# Tuning an antibody against an archaeal peptidase A2 domain

The target is a peptidase A2 domain-containing protein from Archaea: MSSFGIETMSESTTFDYIDNDPLVVVTLVNSVSNKKVNAYAYLDTGSDAVVVPRDLWLKLGLEMTHRSNVSAVGGIVTAWYTRINLEFLENKHRNIIAFYQDDGDVLIGRNILDKYSVTFDGRNSKLSIL

The starting binder is an antibody Fv, with heavy and light variable domains: VH: QVQLVQSGAEVKETGESLNISCKVSGNDDVVYPLSWVRQMPGNGLEWMGRIILYRGKPNYRPSFQGHVTISADKSTSTAYLQWRSLKASDTAMYYCARLYVTQNSKNQLTEYFDIWGQGTMVTVSS VL: EIVMTQSPLTLPVTPGAPASISCRSSQSLQKSERNNALDWYLQKPGQSPQLLIYLASKRASGVPDRFSGSGSGTDFTLKISRVEAEDVGVYYCMQSKKRYDFGQGTRLEIK

Predicted structure:
Amino acid sequence: MSSFGIETMSESTTFDYIDNDPLVVVTLVNSVSNKKVNAYAYLDTGSDAVVVPRDLWLKLGLEMTHRSNVSAVGGIVTAWYTRINLEFLENKHRNIIAFYQDDGDVLIGRNILDKYSVTFDGRNSKLSIL
Amino acid sequence: QVQLVQSGAEVKETGESLNISCKVSGNDDVVYPLSWVRQMPGNGLEWMGRIILYRGKPNYRPSFQGHVTISADKSTSTAYLQWRSLKASDTAMYYCARLYVTQNSKNQLTEYFDIWGQGTMVTVSS
Amino acid sequence: EIVMTQSPLTLPVTPGAPASISCRSSQSLQKSERNNALDWYLQKPGQSPQLLIYLASKRASGVPDRFSGSGSGTDFTLKISRVEAEDVGVYYCMQSKKRYDFGQGTRLEIK
């Protein structure tokens, strides 16, 4: 049997779901002020980009100075955004787009997720990230 | 400086409803989860559940699931612990506690309760 | 759920003497080669709990160096090198690997 494969795969980071969801902890950074917060973030393959809810947006001191029209289910909506830094799994992701949202989770979208190999094991409520 | 300020002591009868609160005040570092911890008279500490305020979705110890409701009001940075129908066995001290969370380079969490509320004593008589 | 078992449940100590409290978990608390998800809390009489030790061995801010934690896997120890009057209270271990479970507590008393 492939015990060699198991040991190789053990170099991946494996952890339990948090609150029954595929959450991780990330550090969000205002790149201008250097304010930082640690936040629980939902790994969301359905999101193209990072989303930051109002409470954390305000705590980080982020500005709502840029807007874009984006396509969503039900039509075009106006979205406010800025650029932040994000730290995740020893990696510093600089100058990434973060969208404002009044309510909801911090979302880690595909602009971050596609840099990793992510396994969602719902049967065992576990994440594995390479 | 962050403080957790809990609502005052309660004296209730069995079958009554109750809602107790925990407000984060002072510094606005509210991103960390708030937990409720029960201490029955003469007994130790028992984690009941937690809520991440900006998510509003509670996580319960299974033995408390369906027996209490944990909720939050993000606009006031307040978490709540609620009973629909109190039992005499609900007589206890209830603490809220902030879970400080960081991660290491392997996304392994370091978690500990760094700030505790003053406690809310709930007395339920039959 | 991880069962946390402390011993002794009551610990009378002569002032100035050392004290040792044991905590055993039903599952390994090791998260990495060097990190164990085990904390120690002290609840002084009439007060809320306060953190003493995290990650099995790291002292929280403001905690005197007479407190030390050790152990790994399933066996952990809190030591007080010289017990002082203000150390009276109930000591709890807690695991944070899989949600949170407290031990039943150890009441430290001055005899």

The site spans several target strands, carrying Phe15, Val25 and Tyr40, and loops bearing the acidic Asp19, Asp21, Glu90 and Asp105. A helix adds Asp55, Leu56 and Lys59. Antibody residues are marked heavy or light, and numbering runs sequentially along each chain.

All structures and binding effects here are computed rather than measured, so they may be mistaken. Each design makes one mutation in the baseline, the best design so far.

1. What does heavy Tyr54Phe do in CDR-H2? The tyrosine hydrogen-bonds to the backbone of target Tyr40 and rests against target Leu56 and Val106. The design is predicted to bind more weakly and is dropped. Its pose is uncertain, but phenylalanine lacks only the hydroxyl, so the missing hydrogen bond is the likely cost.

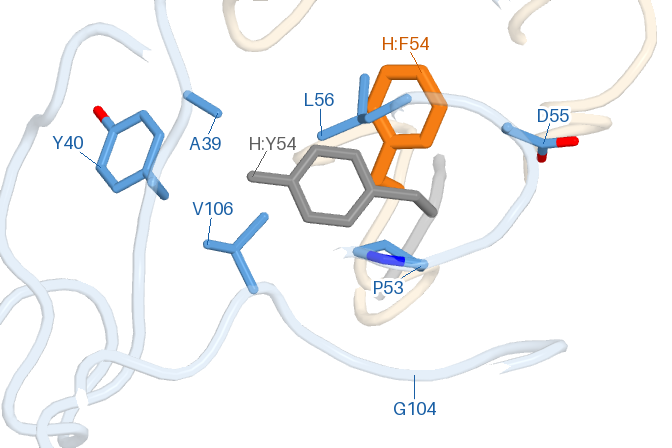
Heavy Tyr54Phe, with the old side chain gray, the new one orange, and target residues including Tyr40, Leu56 and Val106 blue. These views use one predicted model apiece and draw its polar contacts as dashes; the text counts only contacts that most of the models share.

2. How does heavy Arg55Ser fare next door? The arginine forms salt bridges with target Asp21 and Asp105 and lies against target Leu23. Predicted binding is far weaker, and the baseline stands. No reliable pose emerges, though a short, neutral serine presumably cannot replace a long, positive side chain between two acids.

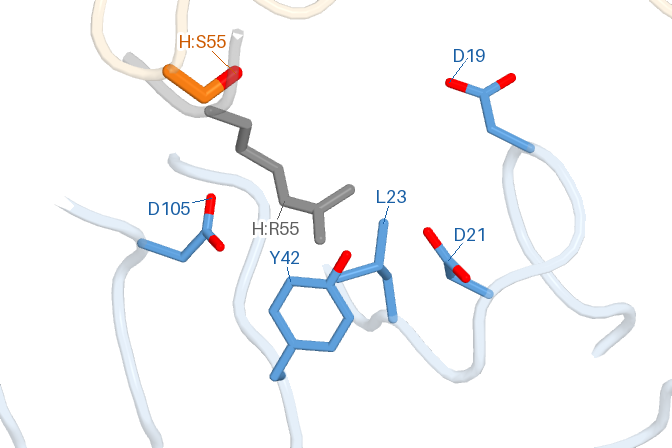
Heavy Arg55Ser with target Asp21, Leu23 and Asp105.

3. What about heavy Arg55Asn, which puts an amide in place of those same salt bridges? This design ranks far lower and is set aside. Its placement on the target is unclear, but the result suggests that hydrogen-bonding ability is a poor substitute for arginine's charge and reach.

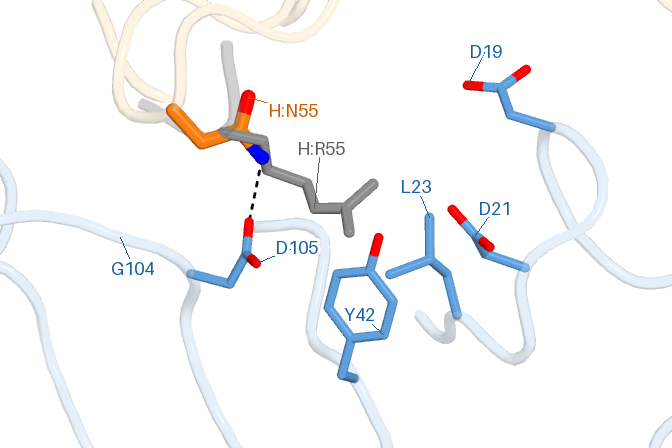
Heavy Arg55Asn with target Asp21, Tyr42 and Asp105.

4. Does heavy Asp29Phe matter in CDR-H1, where the aspartate has no consistent contact with the target? The design is predicted to bind more tightly and becomes the baseline. The phenylalanine finds no lasting partner either. However, the heavy Asn27 backbone now hydrogen-bonds to target Lys59, while target Asp55 gains packing from heavy Val30 and a salt bridge from heavy Lys74. The benefit may be indirect, through how the loop settles against the helix.

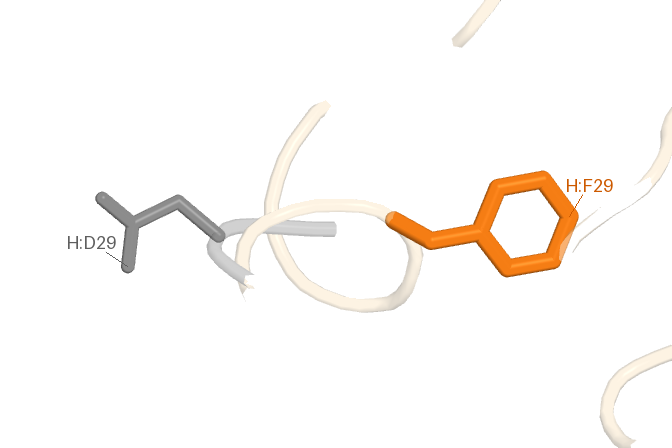
Heavy Asp29Phe, with the old binder overlaid on the new pose and no target residue close enough to draw.

5. What happens with light Ser32Asp in CDR-L1? The serine makes no persistent target contact. Predicted binding is about the same, so the baseline is kept. The aspartate also stays out of contact, which probably explains why its charge matters little.

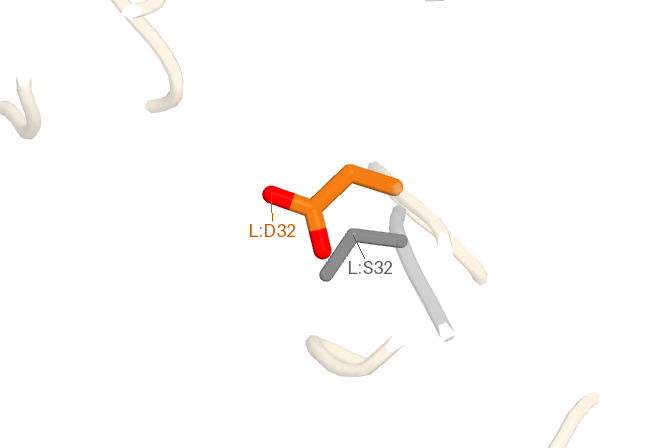
Light Ser32Asp, with no target residue near enough to show.

6. What is the effect of heavy Arg50Thr, at a CDR-H2 position that forms a salt bridge with target Asp19? The mutation is predicted to be damaging and is discarded. Threonine does not engage the target, and heavy Asn59 stops touching target Asp19, while some CDR-H3 contacts shift. Losing the charge pair is the simplest explanation.

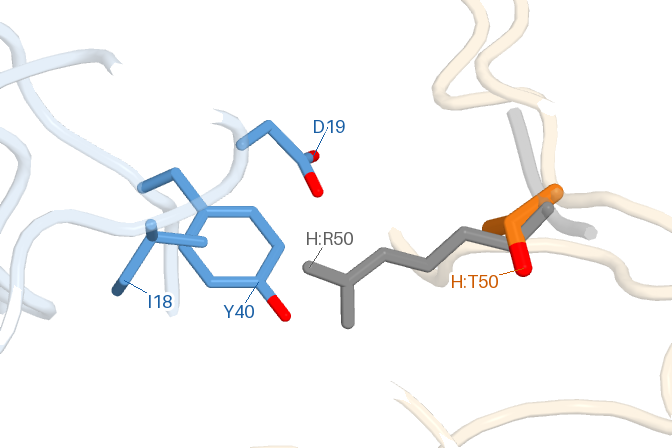
Heavy Arg50Thr with target Ile18, Asp19 and Tyr40.

7. How does CDR-H3 respond to heavy Ser105Val? The serine sits against target Glu90, and their backbones share a hydrogen bond. The design ranks about level and is not adopted. Valine keeps a backbone bond to target Glu90 and also touches target Leu89. Its neighbours gain some contacts and lose others, so the changes may cancel.

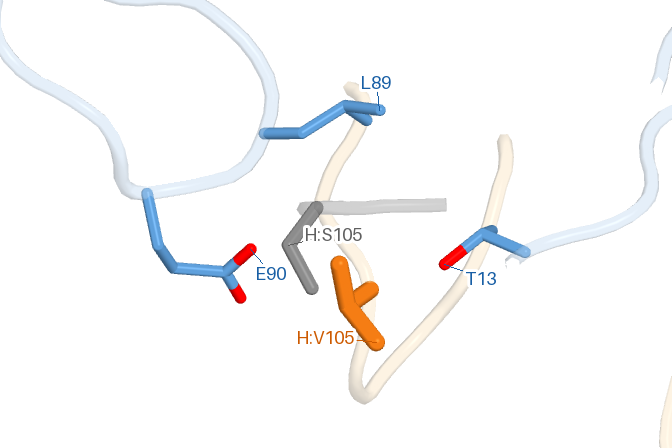
Heavy Ser105Val with target Thr13, Leu89 and Glu90, the old binder overlaid on the new pose.

8. What follows from heavy Arg55Leu, which swaps the partner of target Asp21 and Asp105 for a hydrophobic side chain? The design is predicted to bind far more weakly, so arginine stays. Leucine nestles against target Leu23, Tyr42 and Asp105 but cannot form salt bridges, and some contacts with the target helix disappear too. Packing alone apparently does not satisfy this acidic patch.

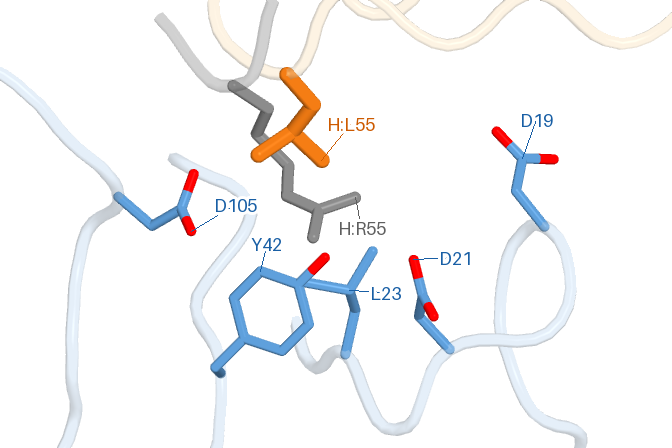
Heavy Arg55Leu with target Leu23, Tyr42 and Asp105.

9. What does heavy Leu109Tyr change in CDR-H3, where the leucine touches target Val25? The mutation is predicted to be advantageous and joins heavy Phe29 in the baseline. Tyrosine reaches target Ile18 as well as Val25. Elsewhere, CDR-H3 gains packing but loses some hydrogen bonds, and heavy Arg55 adds a salt bridge to target Asp19. The larger ring probably covers this hydrophobic surface more fully.

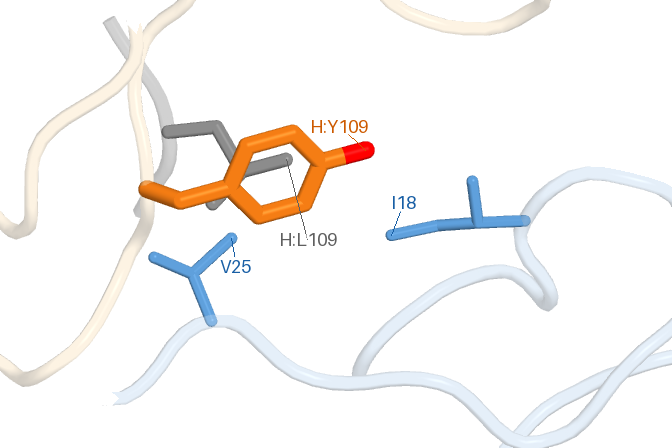
Heavy Leu109Tyr with target Ile18 and Val25.

10. Does heavy Asn59His make a difference in CDR-H2? The asparagine touches and hydrogen-bonds to target Asp19. Predicted binding is essentially unchanged, and asparagine is retained. Histidine preserves those contacts and adds a bond to the backbone of target Asp19, but heavy Arg55 loses its salt bridge to that residue, plausibly an even trade.

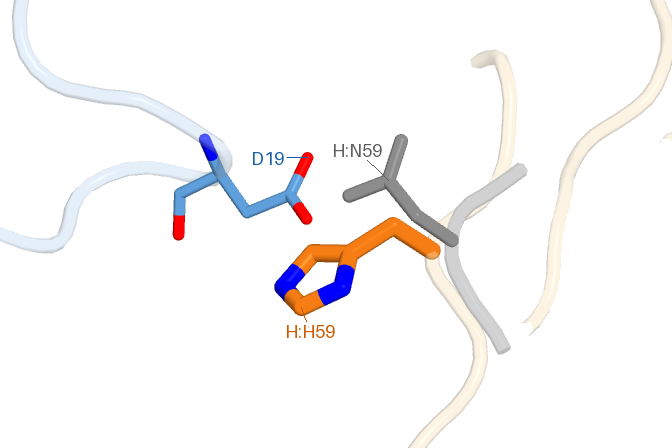
Heavy Asn59His with target Asp19.

11. Where does heavy Arg55Tyr rank, now that the arginine pairs with target Asp19, Asp21 and Asp105? It ranks far lower, leaving the baseline in place. Tyrosine hydrogen-bonds to target Tyr42 and leans on Asp105, but the salt bridges vanish and heavy Gln103 loses contacts too. Even a large polar side chain seems unable to stand in for the positive charge.

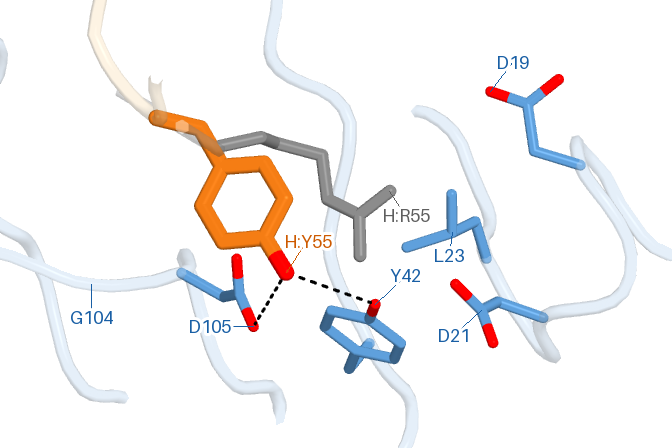
Heavy Arg55Tyr with target Asp19, Asp21, Tyr42 and Asp105.

12. What comes of heavy Asp28Tyr in CDR-H1? The aspartate forms a salt bridge with target Lys59. Predicted binding is weaker, and the mutation is left behind. The ring lies against the lysine, a contact that is probably worth less than the charge pair it replaces.

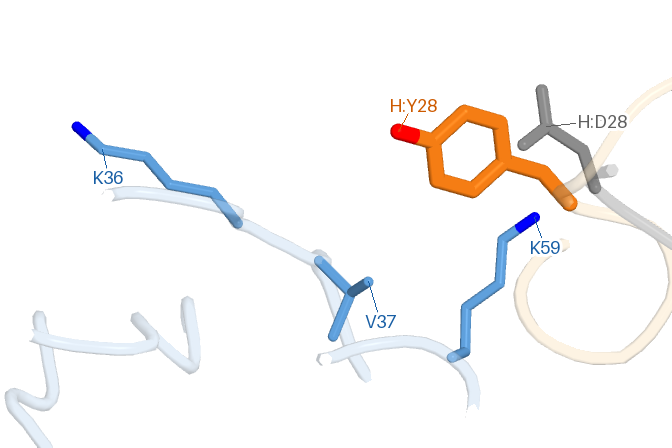
Heavy Asp28Tyr with target Lys36, Val37 and Lys59.

13. How does heavy Gln103Asp play out in CDR-H3? The glutamine touches target Val25 and Val26 and hydrogen-bonds to target Thr27 and the Glu87 backbone. The mutation is predicted to be tolerated, with no clear gain, so the baseline holds. Aspartate only grazes target Thr27 and Asn38. Heavy Asn107 gains a hydrogen bond to target Ser12 while other bonds are lost, and the contacts do not readily explain the even result.

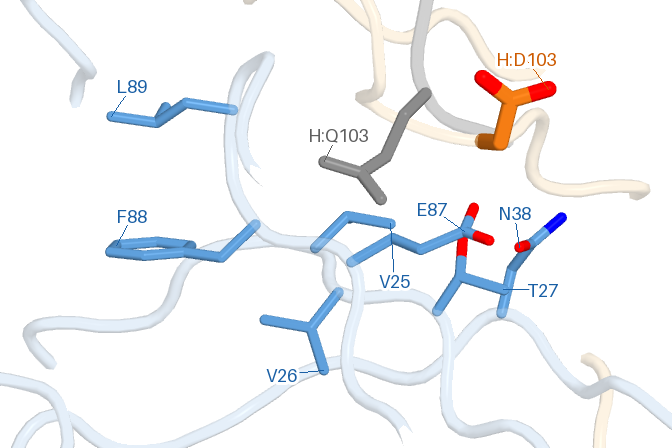
Heavy Gln103Asp with target Val25, Thr27, Asn38 and Glu87.

14. What does the charge reversal heavy Lys106Glu do in CDR-H3? The lysine hydrogen-bonds through its backbone to target Glu90. Predicted binding is stronger, and this design becomes the baseline. Glutamate holds no steady contact with the target, but heavy Tyr109 now reaches target Phe15. A shift in the loop may be responsible, though the glutamate's own contacts offer no explanation.

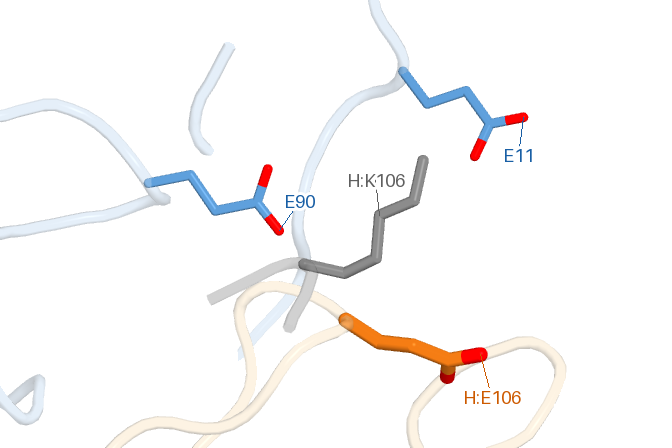
Heavy Lys106Glu with target Glu11 and Glu90.

15. What happens with heavy Ile52Ser in CDR-H2, where the isoleucine rests on target Tyr40? The design is predicted to bind far more weakly and is not kept. Serine loses touch with the target, and heavy Tyr54 no longer meets target Val106. Heavy Asn107 gains a backbone hydrogen bond to target Glu90, but this apparently cannot offset the loss of hydrophobic cover on the aromatic ring.

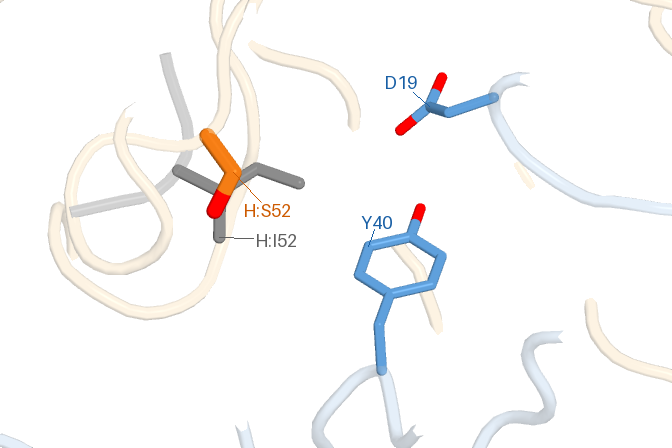
Heavy Ile52Ser with target Asp19 and Tyr40.

The best design combines heavy Asp29Phe, Leu109Tyr and Lys106Glu: VH: QVQLVQSGAEVKETGESLNISCKVSGNDFVVYPLSWVRQMPGNGLEWMGRIILYRGKPNYRPSFQGHVTISADKSTSTAYLQWRSLKASDTAMYYCARLYVTQNSENQYTEYFDIWGQGTMVTVSS VL: EIVMTQSPLTLPVTPGAPASISCRSSQSLQKSERNNALDWYLQKPGQSPQLLIYLASKRASGVPDRFSGSGSGTDFTLKISRVEAEDVGVYYCMQSKKRYDFGQGTRLEIK

It ranks far higher than the starting antibody, and its interface is predicted with moderate confidence.

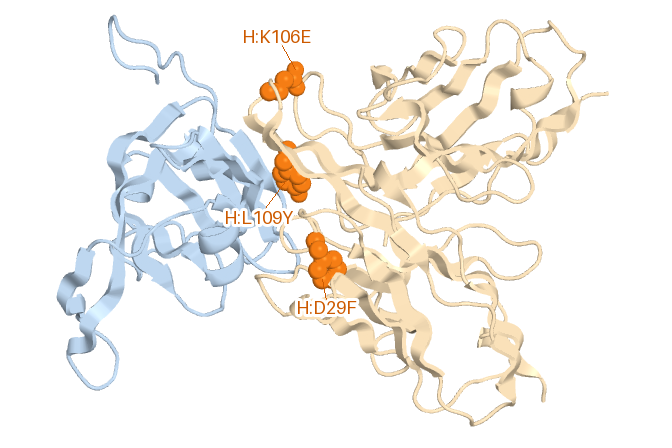
The final complex, with the target pale blue, the binder pale orange and the side chains that differ from the start as orange spheres.

The predictions favor a binder that uses its heavy chain to match the target's charges and cover its hydrophobic patches. In CDR-H2, that means heavy Arg55 and Arg50 facing the acidic loops, hydrophobic heavy Ile52 on target Tyr40, and heavy Tyr54 offering its hydroxyl to the target backbone. They also favor acidic heavy Asp28 opposite target Lys59, and aromatic heavy Tyr109 across target Phe15, Ile18 and Val25. Heavy Phe29 and Glu106 appear to help indirectly.

Heavy positions 59, 103 and 105 and light position 32 accept the substitutions tried without predicted gain. The changes to avoid most are neutral replacements for heavy Arg55 and a small polar residue at heavy 52, followed by removing the salt bridges at heavy 28 and 50 or the hydroxyl at heavy 54.